# Nanobody design review: a bacterial ASCH domain-containing protein

The target is an ASCH domain-containing protein from bacteria.

Target sequence: MSSLLDTLAQERLLKDRDDAAELVRPGEPPHVSLLRLCDAGLLQGGLSVAYGVRPDELMGPLTTAMGGPARNLKVVDVRERPVLELHVQAGDVTEKWEVEDLSVLVHNLNDLYRDAPDARAIAELGEWEDALQLWCVDKRTLQRFARQPFFAPRNARDLRSRTGD

Starting nanobody, numbered sequentially along the chain: QVQLVESGGGLVQAGGSLRLSCAASGIIFDMASMAWYRQDPGKQRALVARINSYGLKVYDDSVKGRFTISRDNAKNTVHLQMNSLKPEDTAVYYCNAFDPGLFETYWGQGTQVTVSS

Predicted structure:
């Protein structure tokens, strides 16, 4: 198996290999190294979302990072009671999203653009240093990395087990 | 390994109803986006209806008001209630699952729906 840094470098997903090598720690789990790299701004497509950022405020940064048709997604209304509800318009499609947490937002964005070849997908890496670490990458890259042990333990368990464990 | 098994297809007269079912195994069903696609001979599969894990439903314009998608997370099944069927609804219907964590798509083997005049 390639190391985390070798894999990331081969995929051109590190901003600086030497800085990344100095940051990661010997013997730490690969998923912890990935969180650390994302928080340090060393992942291409990494987004560190500070604690307390509202879902509607995150739409712009996320859709910009996704690129392609996602750049044209519009939040046309925000309703705050009884739950946060975003009214989104993607071309001729209008949807109402009840966004109870950021994971719902990420899932809906990935689903909406699942078939758009020039839109990236958003991976939830996990929480680190009071921020949610997100990683916006090409869909094929995400699919390849889903099989690697360096994903977060939750993601790695889900990705390695297909029986509903 | 992921398996999607469709049932409920068949021959029906125009104006009739069918209920398609899809049983899923080998996925974390509660997190999956489930869908029904149709395929006409010589064409690519086209979305008919989708239901994500949070209950958001999307329909093709041609079936709005006639078809209803639903899911049963306790039984790991997704259903398509097809009412007011037209001959134009004749196609092979496929169950589809999308795992947003893996960003992977899975397909069933398809079930034939034939609507006669």
């Amino acid at each position: 198996m390639s190391s985390l840094l070798d894999t990331l470098a081969q995929e051109r997903l590190l901003k600086d290999r030497d800085d990344a090598a100095e940051l990661v720690r010997p013997g730490e789990p690969p998923h912890v190294s990935l969180l650390r790299l994302c928080d340090a701004g060393l992942l291409q497509g990494g987004l560190s979302v500070a604690y307390g950022v509202r879902p509607d405020e995150l739409m712009g940064p996320l859709t910009t990072a996704m690129g392609g048709p996602a750049r044209n997604l519009k939040v046309v209304d925000v309703r705050e009671r009884p739950v946060l509800e975003l009214h989104v318009q993607a071309g001729d499609v209008t949807e109402k999203w009840e966004v109870e947490d950021l994971s719902v937002l990420v899932h809906n964005l990935n689903d909406l653009y699942r078939d758009a070849p020039d839109a990236r997908a958003i991976a939830e890496l996990g929480e680190w240093e009071d921020a949610l670490q997100l990683w916006c990458v090409d869909k094929r890259t995400l699919q390849r990395f889903a099989r690697q042990p360096f994903f977060a333990p939750r993601n790695a368990r889900d990705l390695r087990s297909r029986t509903g464990d | 390994q992921v398996q999607l098994v469709e049932s409920g297809g068949g021959l029906v007269q125009a104006g009739g109803s069918l209920r398609l079912s899809c049983a899923a195994s080998g996925i974390i069903f509660d997190m999956a986006s489930m869908a029904w696609y149709r395929q006409d001979p010589g064409k690519q599969r086209a979305l008919v209806a989708r239901i994500n894990s949070y209950g958001l439903k999307v329909y093709d314009d041609s079936v709005k008001g006639r078809f209803t998608i639903s899911r049963d997370n306790a039984k790991n099944t997704v259903h398509l209630q097809m009412n007011s069927l037209k001959p134009e609804d004749t196609a092979v219907y496929y169950c589809n699952a999308f795992d947003p964590g893996l960003f992977e798509t899975y397909w069933g083997q398809g079930t034939q729906v034939t609507v006669s005049s």

All structures and binding effects here are computed by a model, not measured.

## N96D

The predicted outcome of N96D is a loss of binding to the target. In the starting design, which serves as the template, N96 of CDR3 hydrogen-bonds to target R114. Aspartate might seem a natural partner for arginine, but the model cannot place this design reliably, so no new contacts explain the loss. N96 stays.

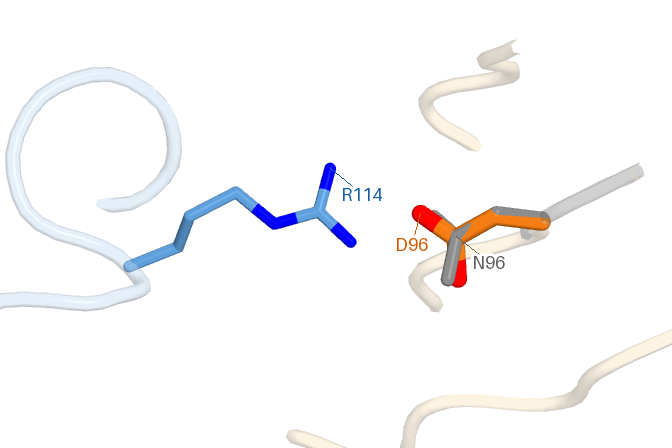
N96D overlaid on the template's pose beside target R114, with the old side chain gray, the new one orange and the target blue. In every panel, a dashed line is a polar contact in that particular model; the text goes by what most predictions agree on, which may be fewer bonds.

## Y54M

With Y54M, modelled binding drops. In the template, this CDR2 tyrosine rests against target V104 and H107 and hydrogen-bonds to the histidine. The methionine design has no dependable pose, possibly because a flexible thioether replaces neither the flat ring nor its hydroxyl. The template keeps Y54.

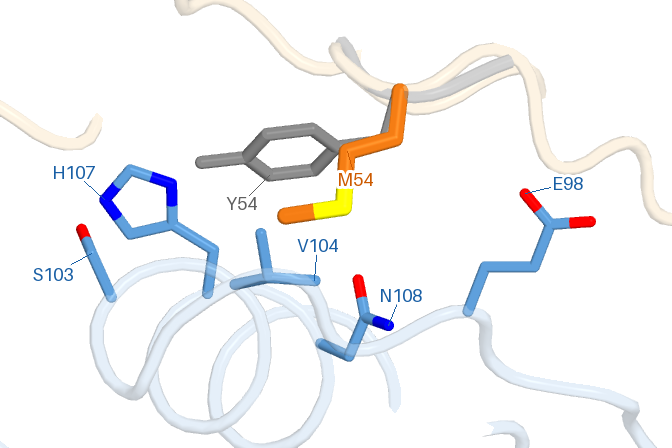
Y54M overlaid on the template's pose, with target E98, S103, V104, H107 and N108.

## S33R

S33R seems to hurt predicted binding badly. The small CDR1 serine forms a hydrogen bond with target D111. Arginine could in principle pair with that acid, yet no convincing complex emerges. The site may have too little room for so long a side chain, and the substitution is dropped.

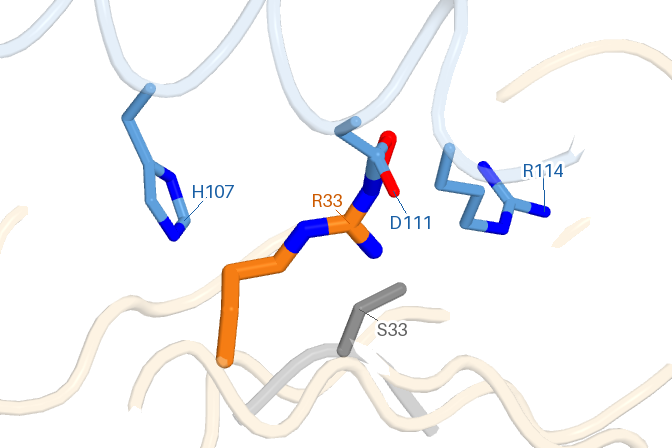
S33R with target H107, D111 and R114.

## I27T and S33E

The computed outcome of I27T with S33E is a large loss of binding. In the template's CDR1, I27 only grazes target R162, while S33 bonds to target D111. The new design's placement is uncertain. Glutamate would bring both bulk and negative charge next to an acid, a plausible cause, although its effect cannot be separated from that of I27T. Neither is kept.

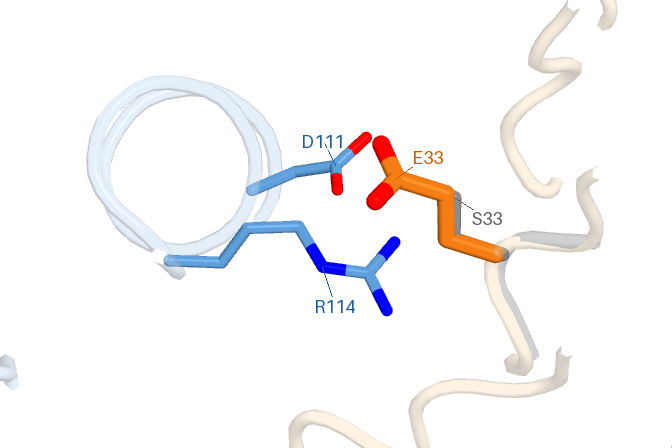
S33E overlaid on the template's pose, with target D111 and R114.

## D99G

With D99G, binding falls, according to the model. D99 in CDR3 has no consistent contact with the target, and the glycine design cannot be positioned reliably, so contacts do not explain the result. Glycine may loosen the loop that presents the binder's F98 and P100. D99 is retained.

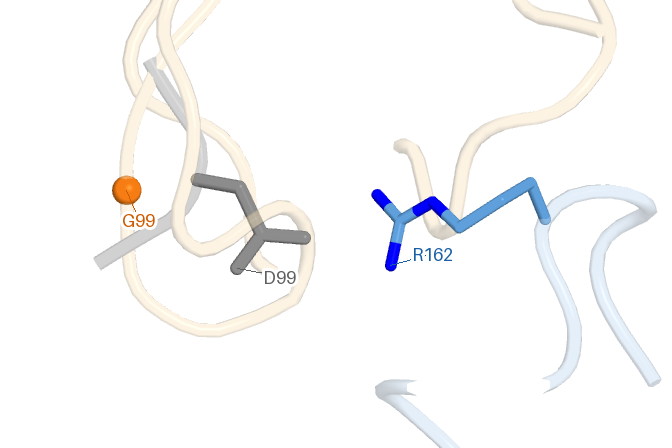
D99G overlaid on the template's pose, with target R162.

## N52L

N52L appears to weaken predicted binding. N52 in CDR2 hydrogen-bonds to target N108, and the leucine design settles into no clear binding mode. Leucine is similar in size but entirely nonpolar, which probably suits this polar patch of helix poorly. The template is unchanged.

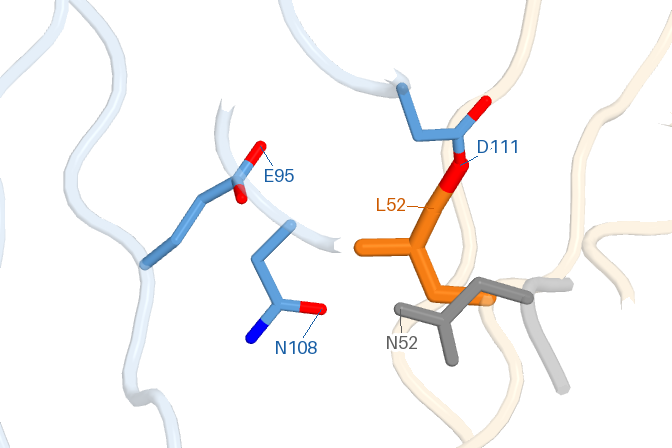
N52L with target E95, N108 and D111.

## F98Y and P100H

The predicted outcome of F98Y with P100H is a large gain in binding. Both lie in CDR3. Y98 lies against target N110 and R114, just as the phenylalanine does. Where P100 simply leans on target H107, H100 hydrogen-bonds to it and packs against both it and target D111. Elsewhere, binder R50 gives up its packing against D111.

The new contacts belong to the histidine, whose ring offers polar atoms that proline's side chain lacks. That suggests a source for the gain, but the substitutions arrive together and neither can take sole credit. This design becomes the template.

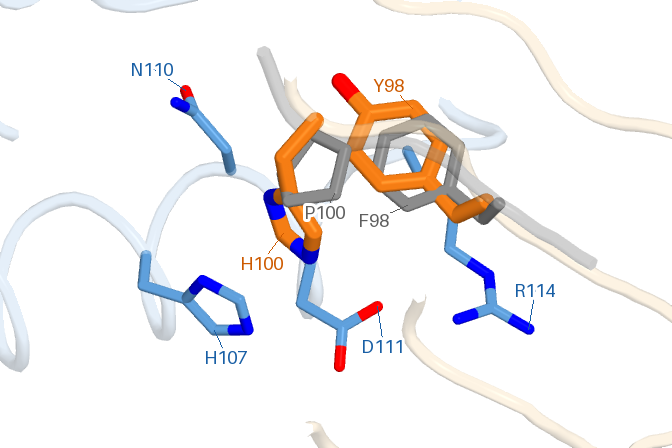
F98Y and P100H with target H107, N110, D111 and R114.

## D30Q

With D30Q, modelled binding holds steady. D30 in CDR1 makes no lasting contact, and the longer glutamine only brushes target T163. Binder S33 also gains a backbone hydrogen bond with target R114, to no evident benefit. Position 30 seems too peripheral for this change of charge to matter, and the template keeps D30.

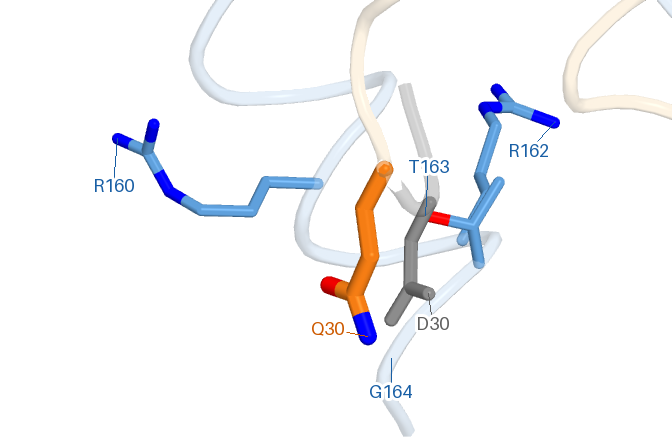
D30Q with target R160, R162, T163 and G164.

## Y54F and F103L

Together, Y54F and F103L seem to hurt predicted binding. F54 keeps the tyrosine's packing against target V104 and H107 and adds target S103. In CDR3, F103 sits in a nonpolar patch formed by target A121, A123, L142 and A146. Leucine keeps L142 and the backbone hydrogen bond to target Q143, but exchanges the alanines for packing against K139 and Q143.

Binder H100 picks up target N110 as Y98 loses it. Binder Y37 loses its hydrogen bond to target D115, and binder E104 its packing against Q143. Poorer filling of the nonpolar patch is a reasonable explanation, though the missing hydroxyl at position 54 may contribute. Neither substitution carries forward.

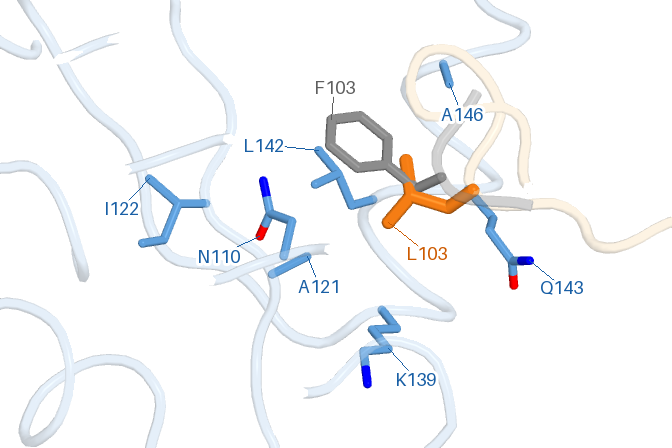
F103L with target N110, A121, I122, K139, L142, Q143 and A146.

## L56W and E104K

The expected outcome of L56W with E104K is a large loss of binding. L56 in CDR2 rests on target W97, whereas the bulkier tryptophan lies against target E98 and E100. In CDR3, K104 still touches target Q143 but loses the glutamate's salt bridge to target R147.

Binder N52 parts from target H107 and N108, the bond from binder Y37 disappears, and binder K64 approaches the like-charged target K96. Added packing by binder R50 and N96 does not appear to compensate. Either the charge reversal or the lost hydrophobic pairing could be responsible, and both substitutions are discarded.

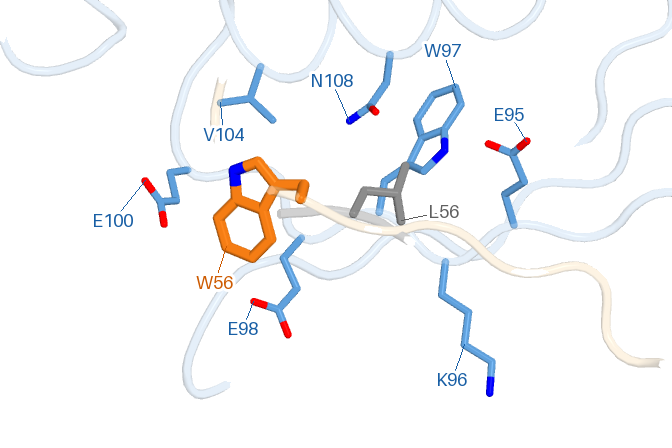
L56W with target E95, K96, W97, E98, E100, V104 and N108.

## Y98Q

With Y98Q, binding drops in the model. Glutamine stays against target R114 and hydrogen-bonds to its backbone, but loses the tyrosine's contact with target N110. Binder S33, Y37 and R50 also gain contacts. The loss despite these additions suggests that a broad aromatic face is worth more here than an extra hydrogen bond. Y98 stays.

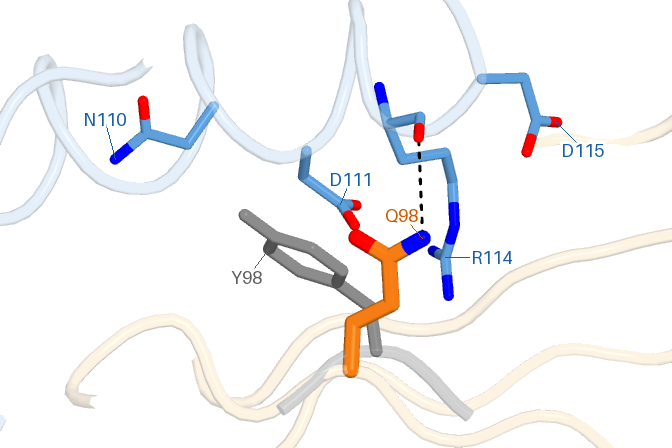
Y98Q with target N110, D111, R114 and D115.

## L56R

L56R appears to reduce predicted binding. The leucine's contact with target W97 is gone, and arginine finds no stable partner despite the acids nearby. Among other shifts, binder H100 moves its hydrogen bond from target H107 to D111, and binder N52 and Y37 lose contacts. The likely cost is giving up W97 with nothing in return at that position. The template retains L56.

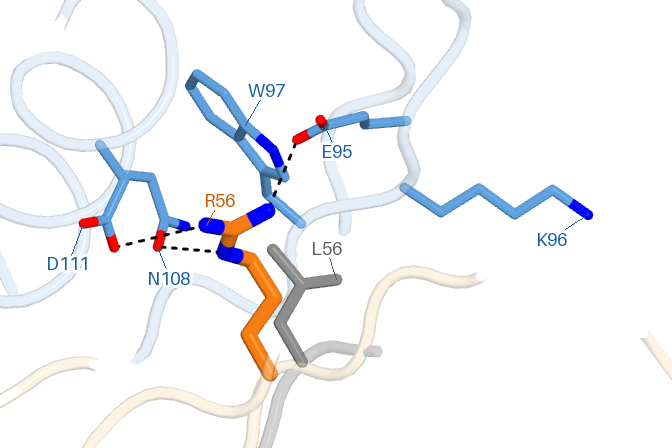
L56R with target E95, K96, W97, N108 and D111.

## Y98T and H100A

The computed outcome of Y98T with H100A is a large loss of binding. In the template, these two rings cover target H107, N110, D111 and R114. With both cut down to small side chains, the model finds no trustworthy arrangement of the complex. This fits a central role for the pair without showing which matters more. Both rings are kept.

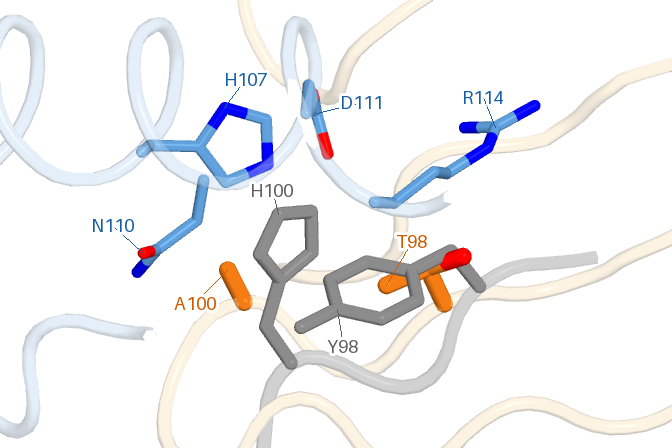
Y98T and H100A with target H107, N110, D111 and R114.

## L56Q and T105P

With L56Q and T105P, predicted binding stays about level. Q56 trades the leucine's packing against target W97 for a hydrogen bond to the backbone of target E98. In CDR3, T105 only skims target R114 and D115, and proline is similarly light on R114 and Q143.

Binder R50 and H100 gain contacts with target D111, while Y37 loses its bond and N52 parts from target H107 and N108. The new backbone bond may repay the loss of W97 in a way that arginine does not, or the two substitutions may offset each other. The template stays as it is.

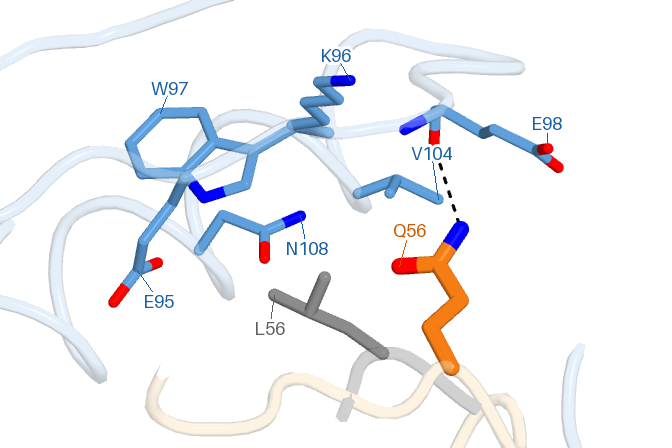
L56Q with target E95, K96, W97, E98, V104 and N108.

## Y98D

Y98D seems to hurt modelled binding severely. The ring's packing against target N110 and R114 disappears, and the new carboxylate sits close to target D111. Binder S33, Y37 and R50 gain the same contacts as with Y98Q. Charge repulsion on top of lost packing would explain why aspartate costs more than glutamine. It is not adopted.

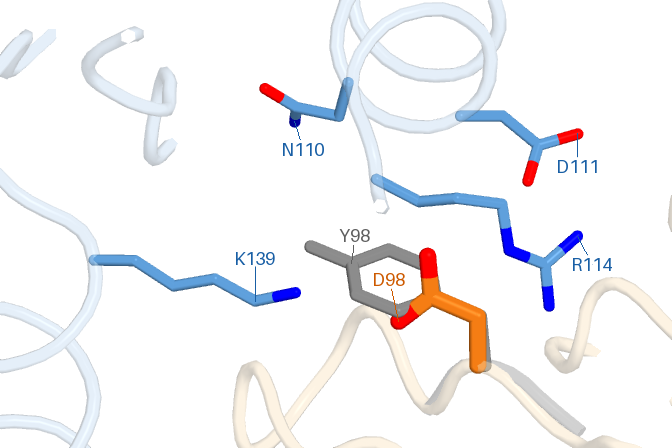
Y98D with target N110, D111, R114 and K139.

## T105I

The predicted outcome of T105I is a gain in binding. Where threonine hardly reaches target R114 and D115, isoleucine packs against both. It keeps threonine's branched shape and adds nonpolar surface, which probably fits against the carbon portions of these charged side chains. Binder Y37 loses its hydrogen bond to D115 here too, so that bond appears dispensable. This design becomes the template.

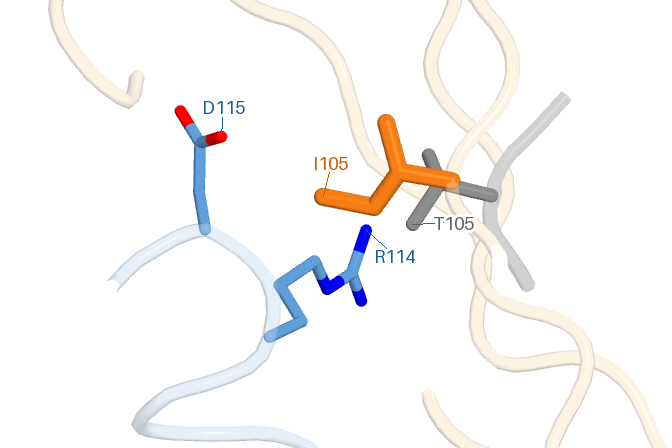
T105I with target R114 and D115.

## S53Y and Y54V

With S53Y and Y54V, binding drops sharply, according to the model. In CDR2, Y53 keeps the serine's hydrogen bond to target H107 and adds packing against H107 and R157. V54, however, holds none of the contacts that Y54 makes with target V104, H107 and R162.

The nanobody shifts on the target: binder S33 and N52 lose contacts with H107, and Y98 leaves target D111 as R50 packs against it. A ring at position 53 apparently cannot stand in for one at 54, though either substitution could drive the shift. Neither is kept.

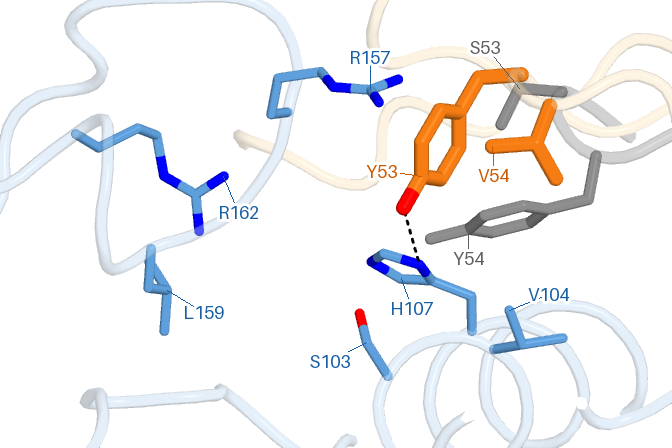
S53Y and Y54V with target S103, V104, H107, R157, L159 and R162.

## The resulting design: F98Y, P100H and T105I

The best design carries F98Y, P100H and T105I. It is predicted to bind far better than the starting nanobody, and its interface is modelled with confidence.

Final sequence: QVQLVESGGGLVQAGGSLRLSCAASGIIFDMASMAWYRQDPGKQRALVARINSYGLKVYDDSVKGRFTISRDNAKNTVHLQMNSLKPEDTAVYYCNAYDHGLFEIYWGQGTQVTVSS

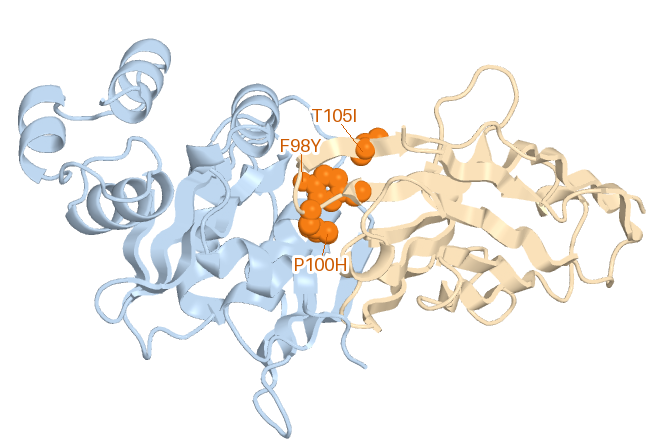
The whole final complex, with the target pale blue, the binder pale orange and the side chains of F98Y, P100H and T105I as orange spheres.

## What this target wants from a binder

The predictions favor a binder centered on target H107, N110, D111 and R114. Although this surface is polar, it appears to reward packing as well as hydrogen bonds: an aromatic ring at binder position 98, histidine at 100 and isoleucine at 105. The evidence for H100 comes only from paired substitutions. Around this core, the preferred residues are the compact, neutral hydrogen-bonding S33, N52 and N96, while binder R50 forms salt bridges with target E95 and D111.

On one flank, the predictions favor binder Y54 against target V104 and H107, and L56 against target W97, although glutamine at 56 is tolerated alongside T105P. On the other, they favor binder F103 in the nonpolar patch around target L142, and E104 opposite target R147. These last two preferences also rest on paired substitutions.

The modelled losses argue against long charged side chains at binder position 33, acids at 96 or 98, leucine at 52, arginine at 56, and removing the rings at 54 or 98. Glycine at 99 is also best avoided, even though the aspartate it replaces makes no stable contact with the target.